The binder covered a largely helical face of the target, a DUF1311 domain-containing protein from Microvirga. This surface mixes aromatic and aliphatic side chains with charged ones, and the 88-residue minibinder lay against it mainly through its strands and loops.

Target sequence: MRYLPLAILVIIAASSTARAEDFCEGTTQYDMNMCAGREFEKTDKAMNERYAKLMKRLDPEDQVKLRQAQKAWVSYRQKMCEFEASGLGTVRSTIFAGCLTFITEGRIKYLEGHLNCEEGDLSCKGRSSDQN

Starting binder: MVFDSKEEFKETLKEQLKEAFPDLTDEDFEKVLKLIGIEDDDEDFLANITKVGDLIIVGIIPDGDPESFQFDTSDEGKEELLKELKEQ

Backbone model:
């Protein structure tokens, strides 16, 4: 599935629900890159959902700090995965996307740690008033 | 690449799309911006642009639910996008 057609591009691109495309069952390099890219897109969006939810729970001073940390972390993700995929031939893009997904899954767990505060954890920033 | 400025994000996306799609006009790019929902407002903004092979993947965090988009810059993806833009 490419940008078939603009209506599909708009619908797919505007939709937050990634539809399963069977690129992951394909065998071409294009299929593998599309599969890995879609997996990363889903994971990145899931991370951004947790980030946005946590931001809504923070006071303004902590929002500024988390925003700066998130911005720096996205830059870190890019550079680390450039290092991990460095020097690879035709599979470079697939390995790069896999690295992005893996590192982003770790960030999701970090953000979820602040969204799902354990009782008595004073370091947890995203404690909801509903969790009293 | 990560952005907290809508203007920097738009300029960078335009550069990358024009590099991949040399026939993309400024008018075409404005259609892309409308499709991805970029508005001229004062809301907080964070976005990233990530390239995976021939894919440009965009993650946007407007005030509200995050959204994501892909642009396929492969030879076949270029033909399809240009056809759709020409049909207007």
């Amino acid at each position: 599935m490419r940008y078939l057609p603009l209506a599909i591009l708009v619908i797919i691109a505007a939709s937050s629900t990634a539809r399963a495309e069977d690129f992951c069952e394909g065998t071409t390099q294009y299929d593998m890159n599309m599969c890995a890219g879609r997996e990363f897109e889903k994971t990145d969006k899931a991370m951004n959902e947790r980030y946005a939810k946590l931001m809504k729970r923070l006071d303004p001073e902590d929002q500024v700090k988390l925003r700066q940390a998130q911005k720096a972390w996205v830059s870190y993700r890019q550079k680390m995965c450039e290092f991990e995929a460095s020097g690879l031939g035709t599979v470079r893009s697939t390995i790069f996307a896999g690295c992005l997904t893996f590192i982003t899954e770790g960030r999701i767990k970090y953000l979820e740690g602040h969204l799902n505060c354990e009782e008595g954890d004073l370091s947890c920033k995203g404690r909801s008033s509903d969790q009293n | 690449m990560v952005f907290d400025s809508k203007e920097e994000f738009k300029e960078t996306l335009k550069e990358q799309l024009k590099e991949a799609f040399p026939d993309l006009t400024d008018e075409d790019f404005e259609k892309v911006l409308k499709l991805i929902g970029i508005e001229d407002d004062d809301e907080d903004f964070l976005a990233n642009i990530t390239k995976v092979g021939d894919l440009i993947i965009v993650g946007i965090i407007p005030d509200g639910d995050p959204e994501s988009f892909q642009f396929d810059t492969s030879d076949e993806g270029k033909e399809e996008l240009l056809k759709e833009l020409k049909e207007q």

All structures and outcomes here were computed, and none was tested in the laboratory. Each mutant was compared with the parent sequence, the best design up to that point. Changes always refer to the binder.

## Mutant 1: Q70V

Binder Q70, on strand 4, lay against target E41 and hydrogen-bonded to it. With valine there, computed binding went down sharply, and no reliable complex emerged. Valine cannot supply that side-chain bond, which may have mattered in the starting arrangement.

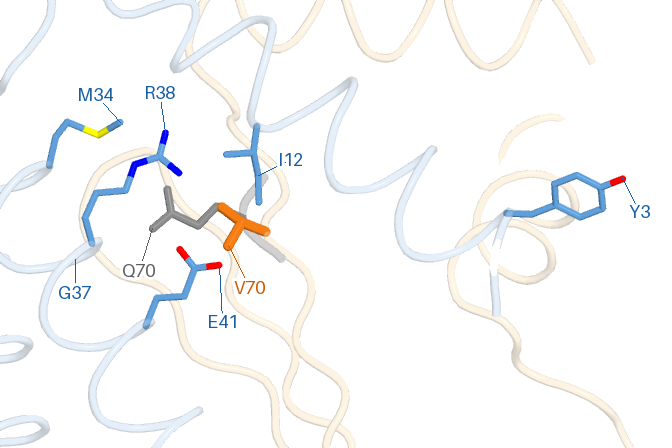
Q70V near target M34, G37, R38 and E41, with the old side chain gray, the new one orange and target residues blue. Dashes in these pictures mark polar contacts in a single prediction; the text follows the consensus of the predictions, so the two can differ.

## Mutant 2: I57Y

Binder I57, on strand 3, rested on target G37 and E41. Tyrosine ranked far worse, leaving the binder's placement uncertain. Glycine lets a partner approach a helix closely, and an aromatic ring was probably too large for this spot.

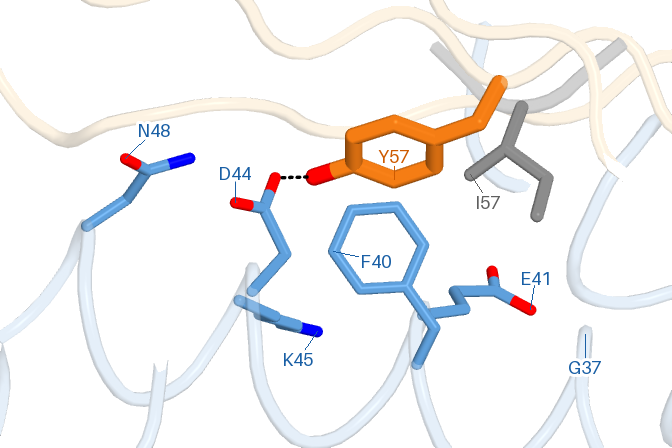
I57Y near target G37, F40, E41 and D44.

## Mutant 3: V2W, S68H, T73W

Binder V2 touched target K71 and V74, binder S68 hydrogen-bonded to target E41, and binder T73 had no consistent partner. The trio was predicted to destabilize the complex severely. No dependable arrangement was found; added bulk is a plausible cause, but no single change can be blamed.

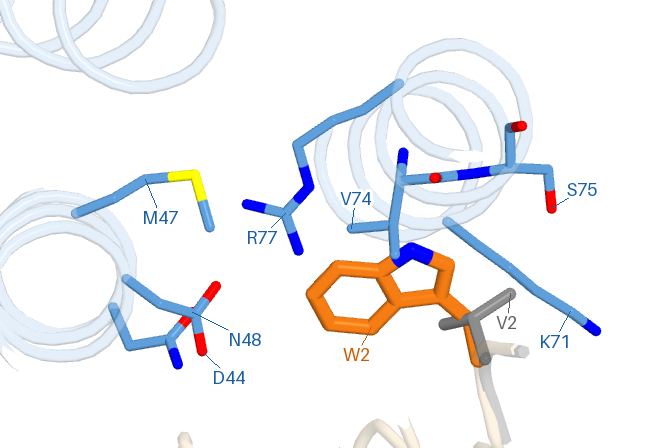
V2W near target K71, V74 and S75, with the mutant overlaid on the earlier design's pose.

## Mutant 4: L55A

Binder L55, on strand 3, leaned on target M34. Alanine was predicted to bind more tightly and was carried forward. It still touched M34, but the binder shifted: its L46, T50 and D54 gained contact with target K71, F96 and Y30, respectively, while its Q70 eased away from target E41. The smaller side chain probably let the sheet settle more favorably.

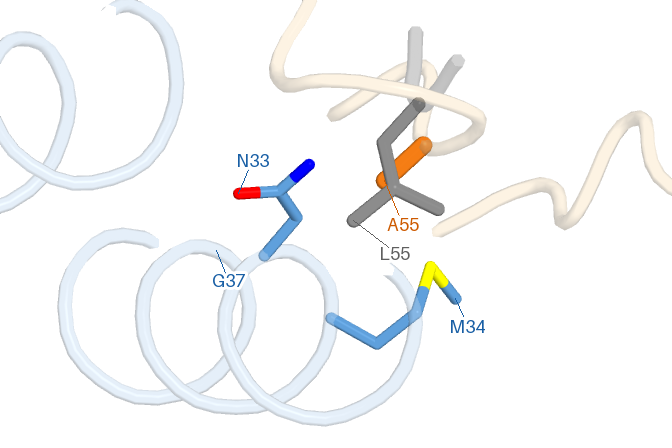
L55A beside target N33, M34 and G37.

## Mutant 5: S68D

On strand 4, binder S68 hydrogen-bonded to target E41 and touched K45. Aspartate ranked worse, so serine stayed. The new residue bonded to the backbone of target K45 but sat near the negative target D44, and the bonds from binder positions 68 and 69 to E41 disappeared. Charge repulsion likely contributed.

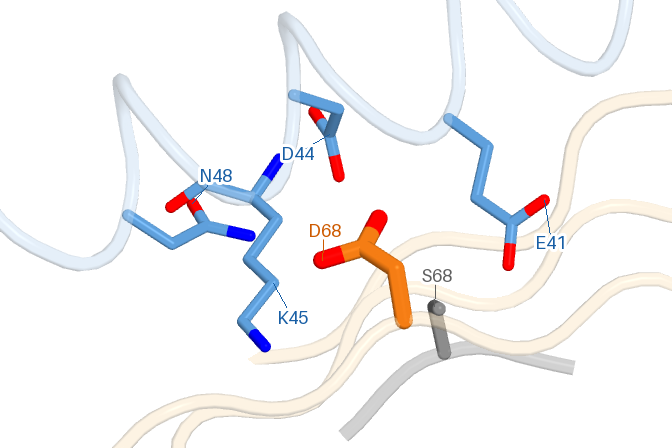
S68D among target E41, D44, K45 and N48.

## Mutant 6: I61V

Binder I61, on strand 3, contacted target N48 and Y51. Computed binding went up with valine, which joined the parent sequence. Both contacts survived, and binder L46 gained one with target Q70, although binder M1 lost a backbone bond to target Q78. Removing one carbon may have allowed a closer fit.

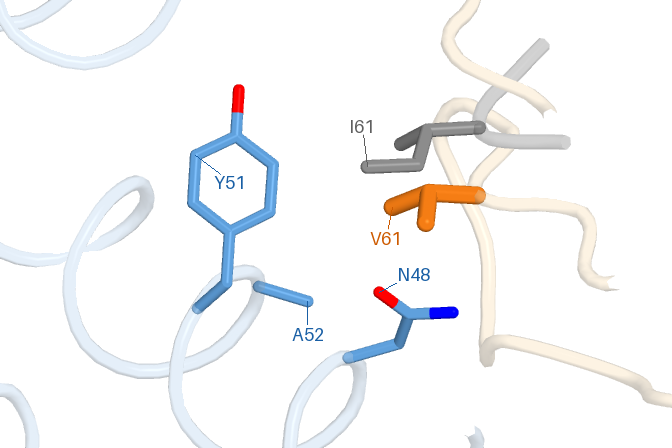
I61V against target N48, Y51 and A52.

## Mutant 7: V52I

Binder V52, on strand 2, sat among target G37, S93 and A97. Isoleucine ranked about the same and was not adopted. It additionally reached target F40, F96 and L100, a hydrophobic patch, yet these extra contacts brought no clear gain.

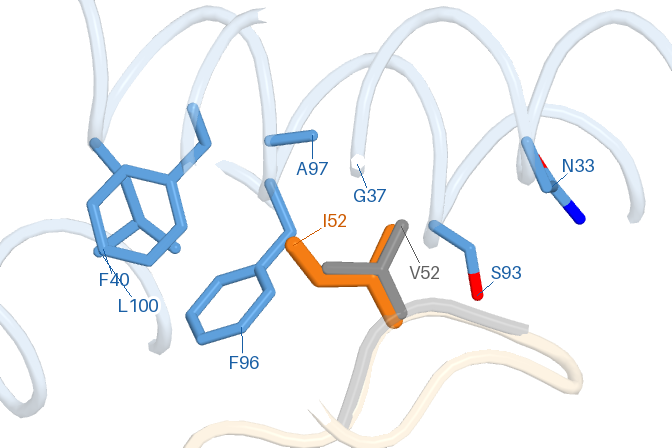
V52I among target G37, F40, S93, F96, A97 and L100.

## Mutant 8: V52I, Q70L, E84K

Binder V52 touched target G37, S93 and A97, while binder Q70 now only grazed target M34, G37, R38 and E41. Binder E84, in helix 3, had no regular partner. Together the changes were predicted to stabilize the complex, and all three were kept.

Binder I52 again reached the hydrophobic patch, L70 settled against target M34 and R38, and K84 remained out of contact. Leucine plausibly suited methionine and the hydrocarbon stem of arginine, and there was no longer a steady glutamine bond to lose, unlike in mutant 1. Since V52I alone was neutral, the gain seems to have needed another change, but Q70L and E84K were not tested separately.

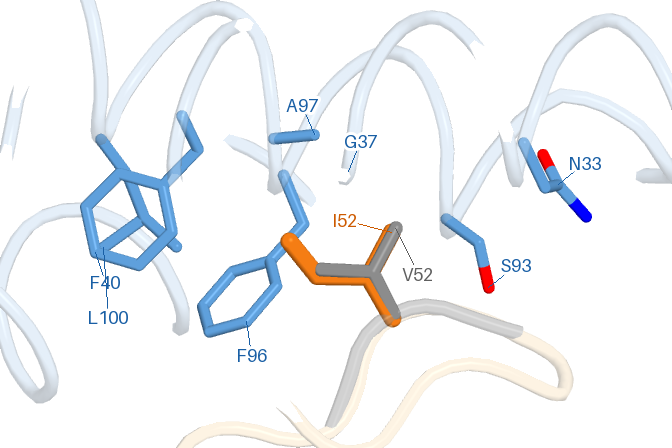
V52I, one of this mutant's changes, near target F40, F96, A97 and L100.

## Mutant 9: G53P

Binder G53, in the loop between strands 2 and 3, made a backbone hydrogen bond to target S93. Proline was much less likely to bind, by the model. It touched target R92, S93 and F96, but the bond vanished, as did the contacts of binder D4 and L46 with target K71. The loop may need a backbone shape that glycine adopts most easily.

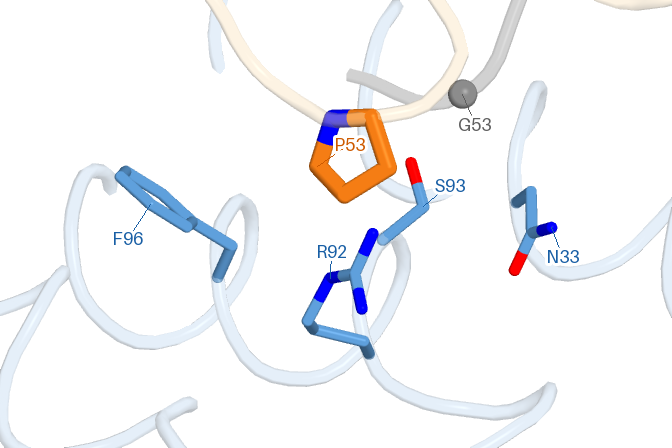
G53P beside target R92, S93 and F96.

## Mutant 10: F69W

Binder F69, on strand 4, bonded to target E41 through its backbone. Tryptophan left computed binding essentially level and was not retained. It only brushed E41, suggesting that a larger ring had little to offer here.

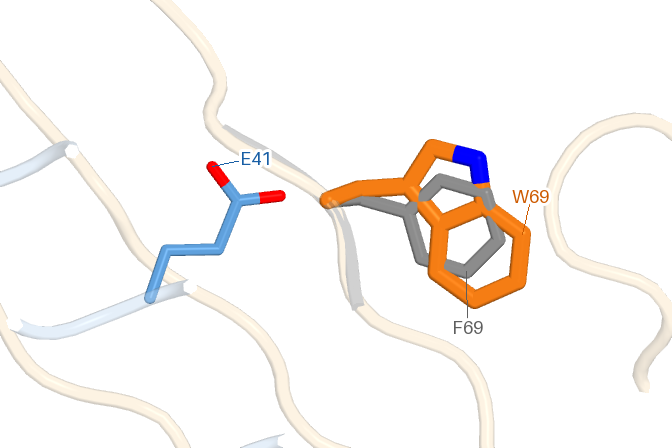
F69W next to target E41.

## Mutant 11: G53S

This change put a small polar side chain on binder G53, whose backbone bonded to target S93. The mutant ranked far worse, and the model could not place it with confidence. Taken with proline, this suggests that the loop needs glycine's flexibility or its lack of a side chain.

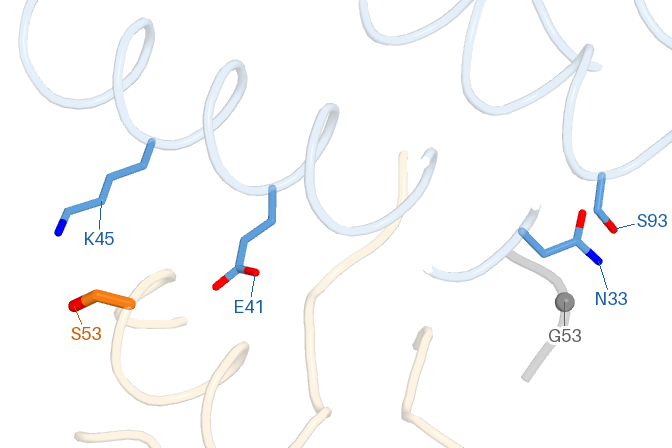
G53S near target N33 and S93, with the mutant overlaid on the earlier design's pose.

## Mutant 12: E67R

Binder E67, on strand 4, made only glancing contact with target K45. Reversing its charge made no appreciable difference to predicted binding, and the parent sequence stood. Arginine found no lasting partner, so this position appeared peripheral.

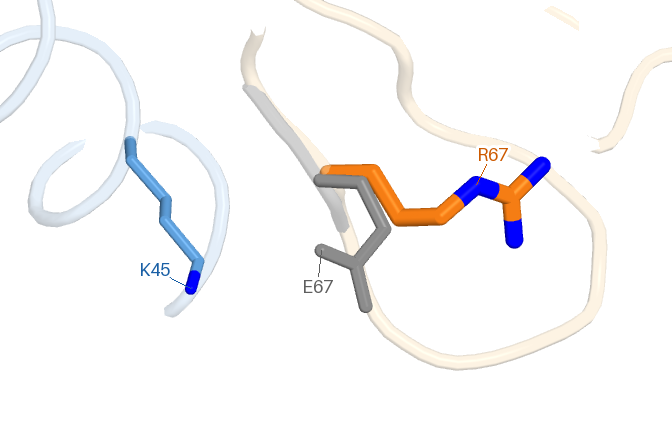
E67R near target K45.

## Mutant 13: L46E

Binder L46, on strand 2, nestled against target Y51, Q70 and K71. Glutamate was predicted to bind more weakly. It gained a hydrogen bond to target Y51 and a salt bridge with R67, but left Q70 and K71, and binder T50 lost target F96. The polar bonds apparently did not repay the lost nonpolar contact.

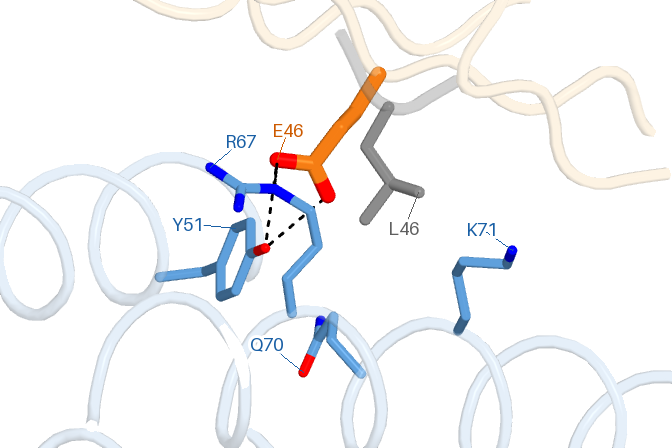
L46E among target Y51, R67, Q70 and K71.

## Mutant 14: E76D

Binder E76, in helix 3, had no persistent contact with the target. The shorter aspartate ranked about level and was not kept. It also stayed clear of the interface.

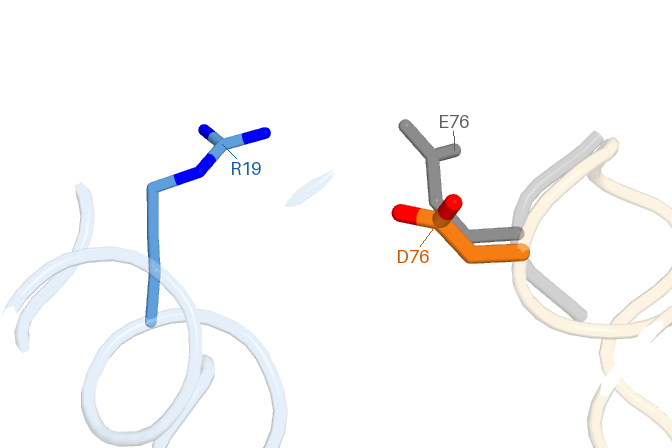
E76D, shown with target R19.

## Mutant 15: E76Q

Here the same noncontacting binder glutamate lost its charge. Computed binding hardly moved, and the parent sequence remained. Glutamine found no steady partner either, so neither length nor charge seemed important here.

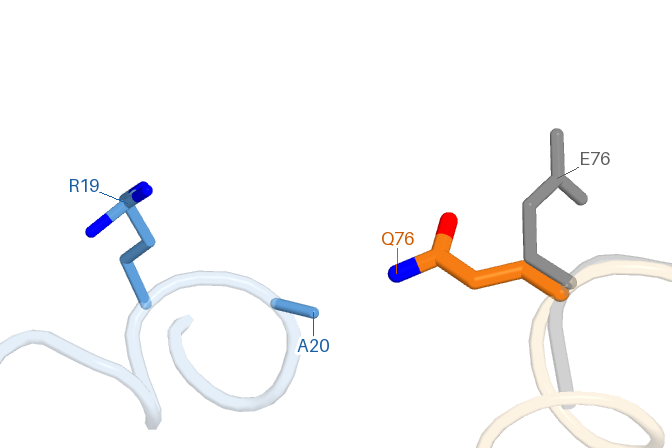
E76Q, shown with target R19 and A20.

## Mutant 16: I52L, L70G, D72E

Binder I52 filled the hydrophobic patch, L70 touched target M34 and R38, and D72 touched target M34 and hydrogen-bonded to Y30. Computed binding fell steeply with this combination. Binder L52 retained only target F96 and A97, and G70 traded its side-chain contacts for a backbone bond to target E41. Binder E72 kept its partners and added a salt bridge to target R19. Reduced hydrophobic contact is a likely cause, though the changes cannot be separated.

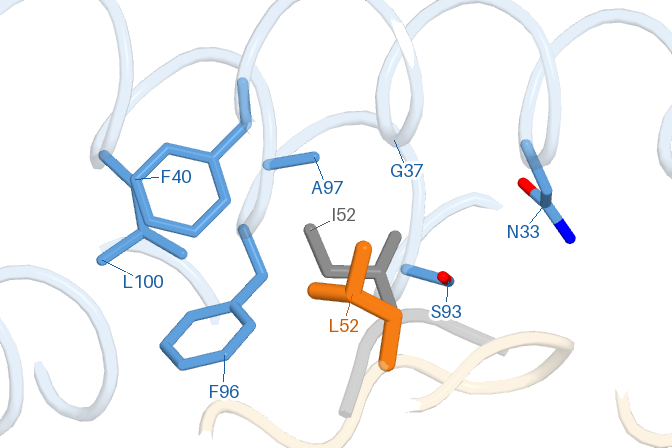
I52L near target G37, F40, F96, A97 and L100.

## Mutant 17: V2T, V61S, L70E

Binder V2 contacted target K71 and V74, V61 met target N48 and Y51, and L70 met target M34 and R38. Making all three polar was predicted to destabilize the complex greatly. No trustworthy structure resulted. Lost nonpolar contact, or a new negative charge near target E41, could be responsible.

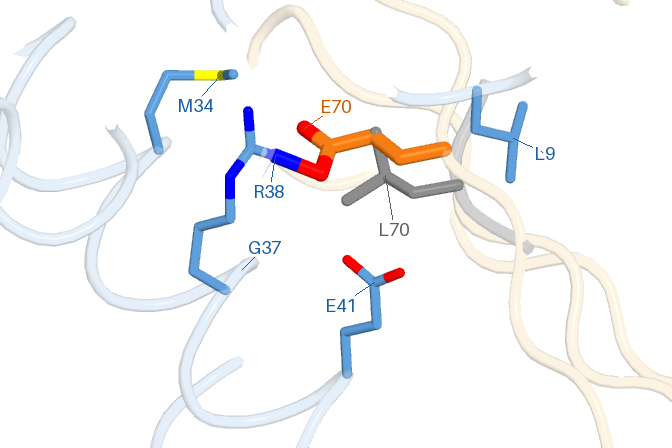
L70E near target M34, G37, R38 and E41.

## Mutant 18: N48Q, I57Q, D72S

Binder N48, on strand 2, skimmed target D44, N48, V74 and R77. Binder I57 covered target G37, F40 and E41, and binder D72 bonded to target Y30. The mutant ranked far worse. Binder Q48 hydrogen-bonded to target D44 and R77, Q57 bonded to D44 but left G37 and E41, and S72 kept the Y30 bond. Binder S68 and F69 lost their original bonds to target E41. The new bonds perhaps failed to offset a disturbed center, though no change was isolated.

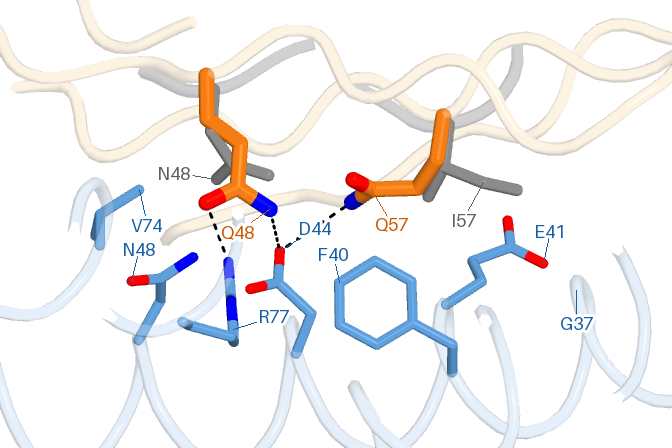
N48Q and I57Q near target G37, F40, E41, D44 and R77.

## What the predictions favor

The best design was mutant 8, carrying V52I, L55A, I61V, Q70L and E84K. It ranked far better than the start, with a confidently predicted interface.

Final binder: MVFDSKEEFKETLKEQLKEAFPDLTDEDFEKVLKLIGIEDDDEDFLANITKIGDAIIVGIVPDGDPESFLFDTSDEGKEELLKKLKEQ

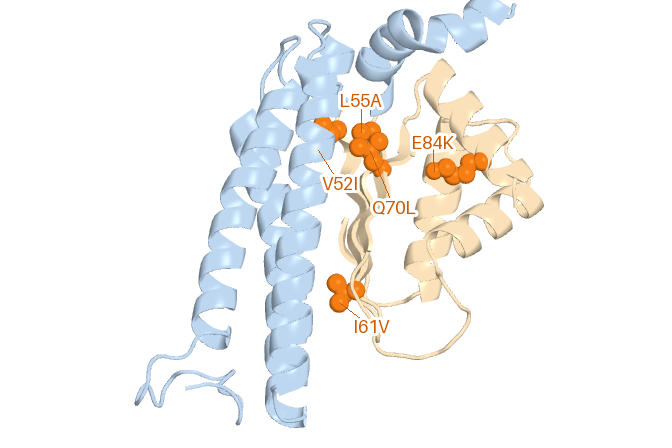
The final complex, with the target pale blue, the binder pale orange and side chains that differ from the start as orange spheres.

The predictions favored nonpolar side chains of modest size along the binder's strands: alanine at 55 against target M34, isoleucine at 57 over target G37, valine at 61 by target Y51, and leucine at 46 between target Y51 and K71. Valine or isoleucine at 52 suited the patch around target A97. Leucine at 70, beside target M34 and R38, was supported only in combination.

Around this core, the favored design kept glycine at 53 bonded to target S93, serine at 68 bonded to target E41, and aspartate at 72 bonded to target Y30. Binder positions 67, 69 and 76 tolerated the changes tried.

The predictions argued against an aromatic ring at 57, replacing glycine 53, and negative charge at 46 or 68. Extra hydrogen bonds and salt bridges did not rescue mutants that gave up close nonpolar contact.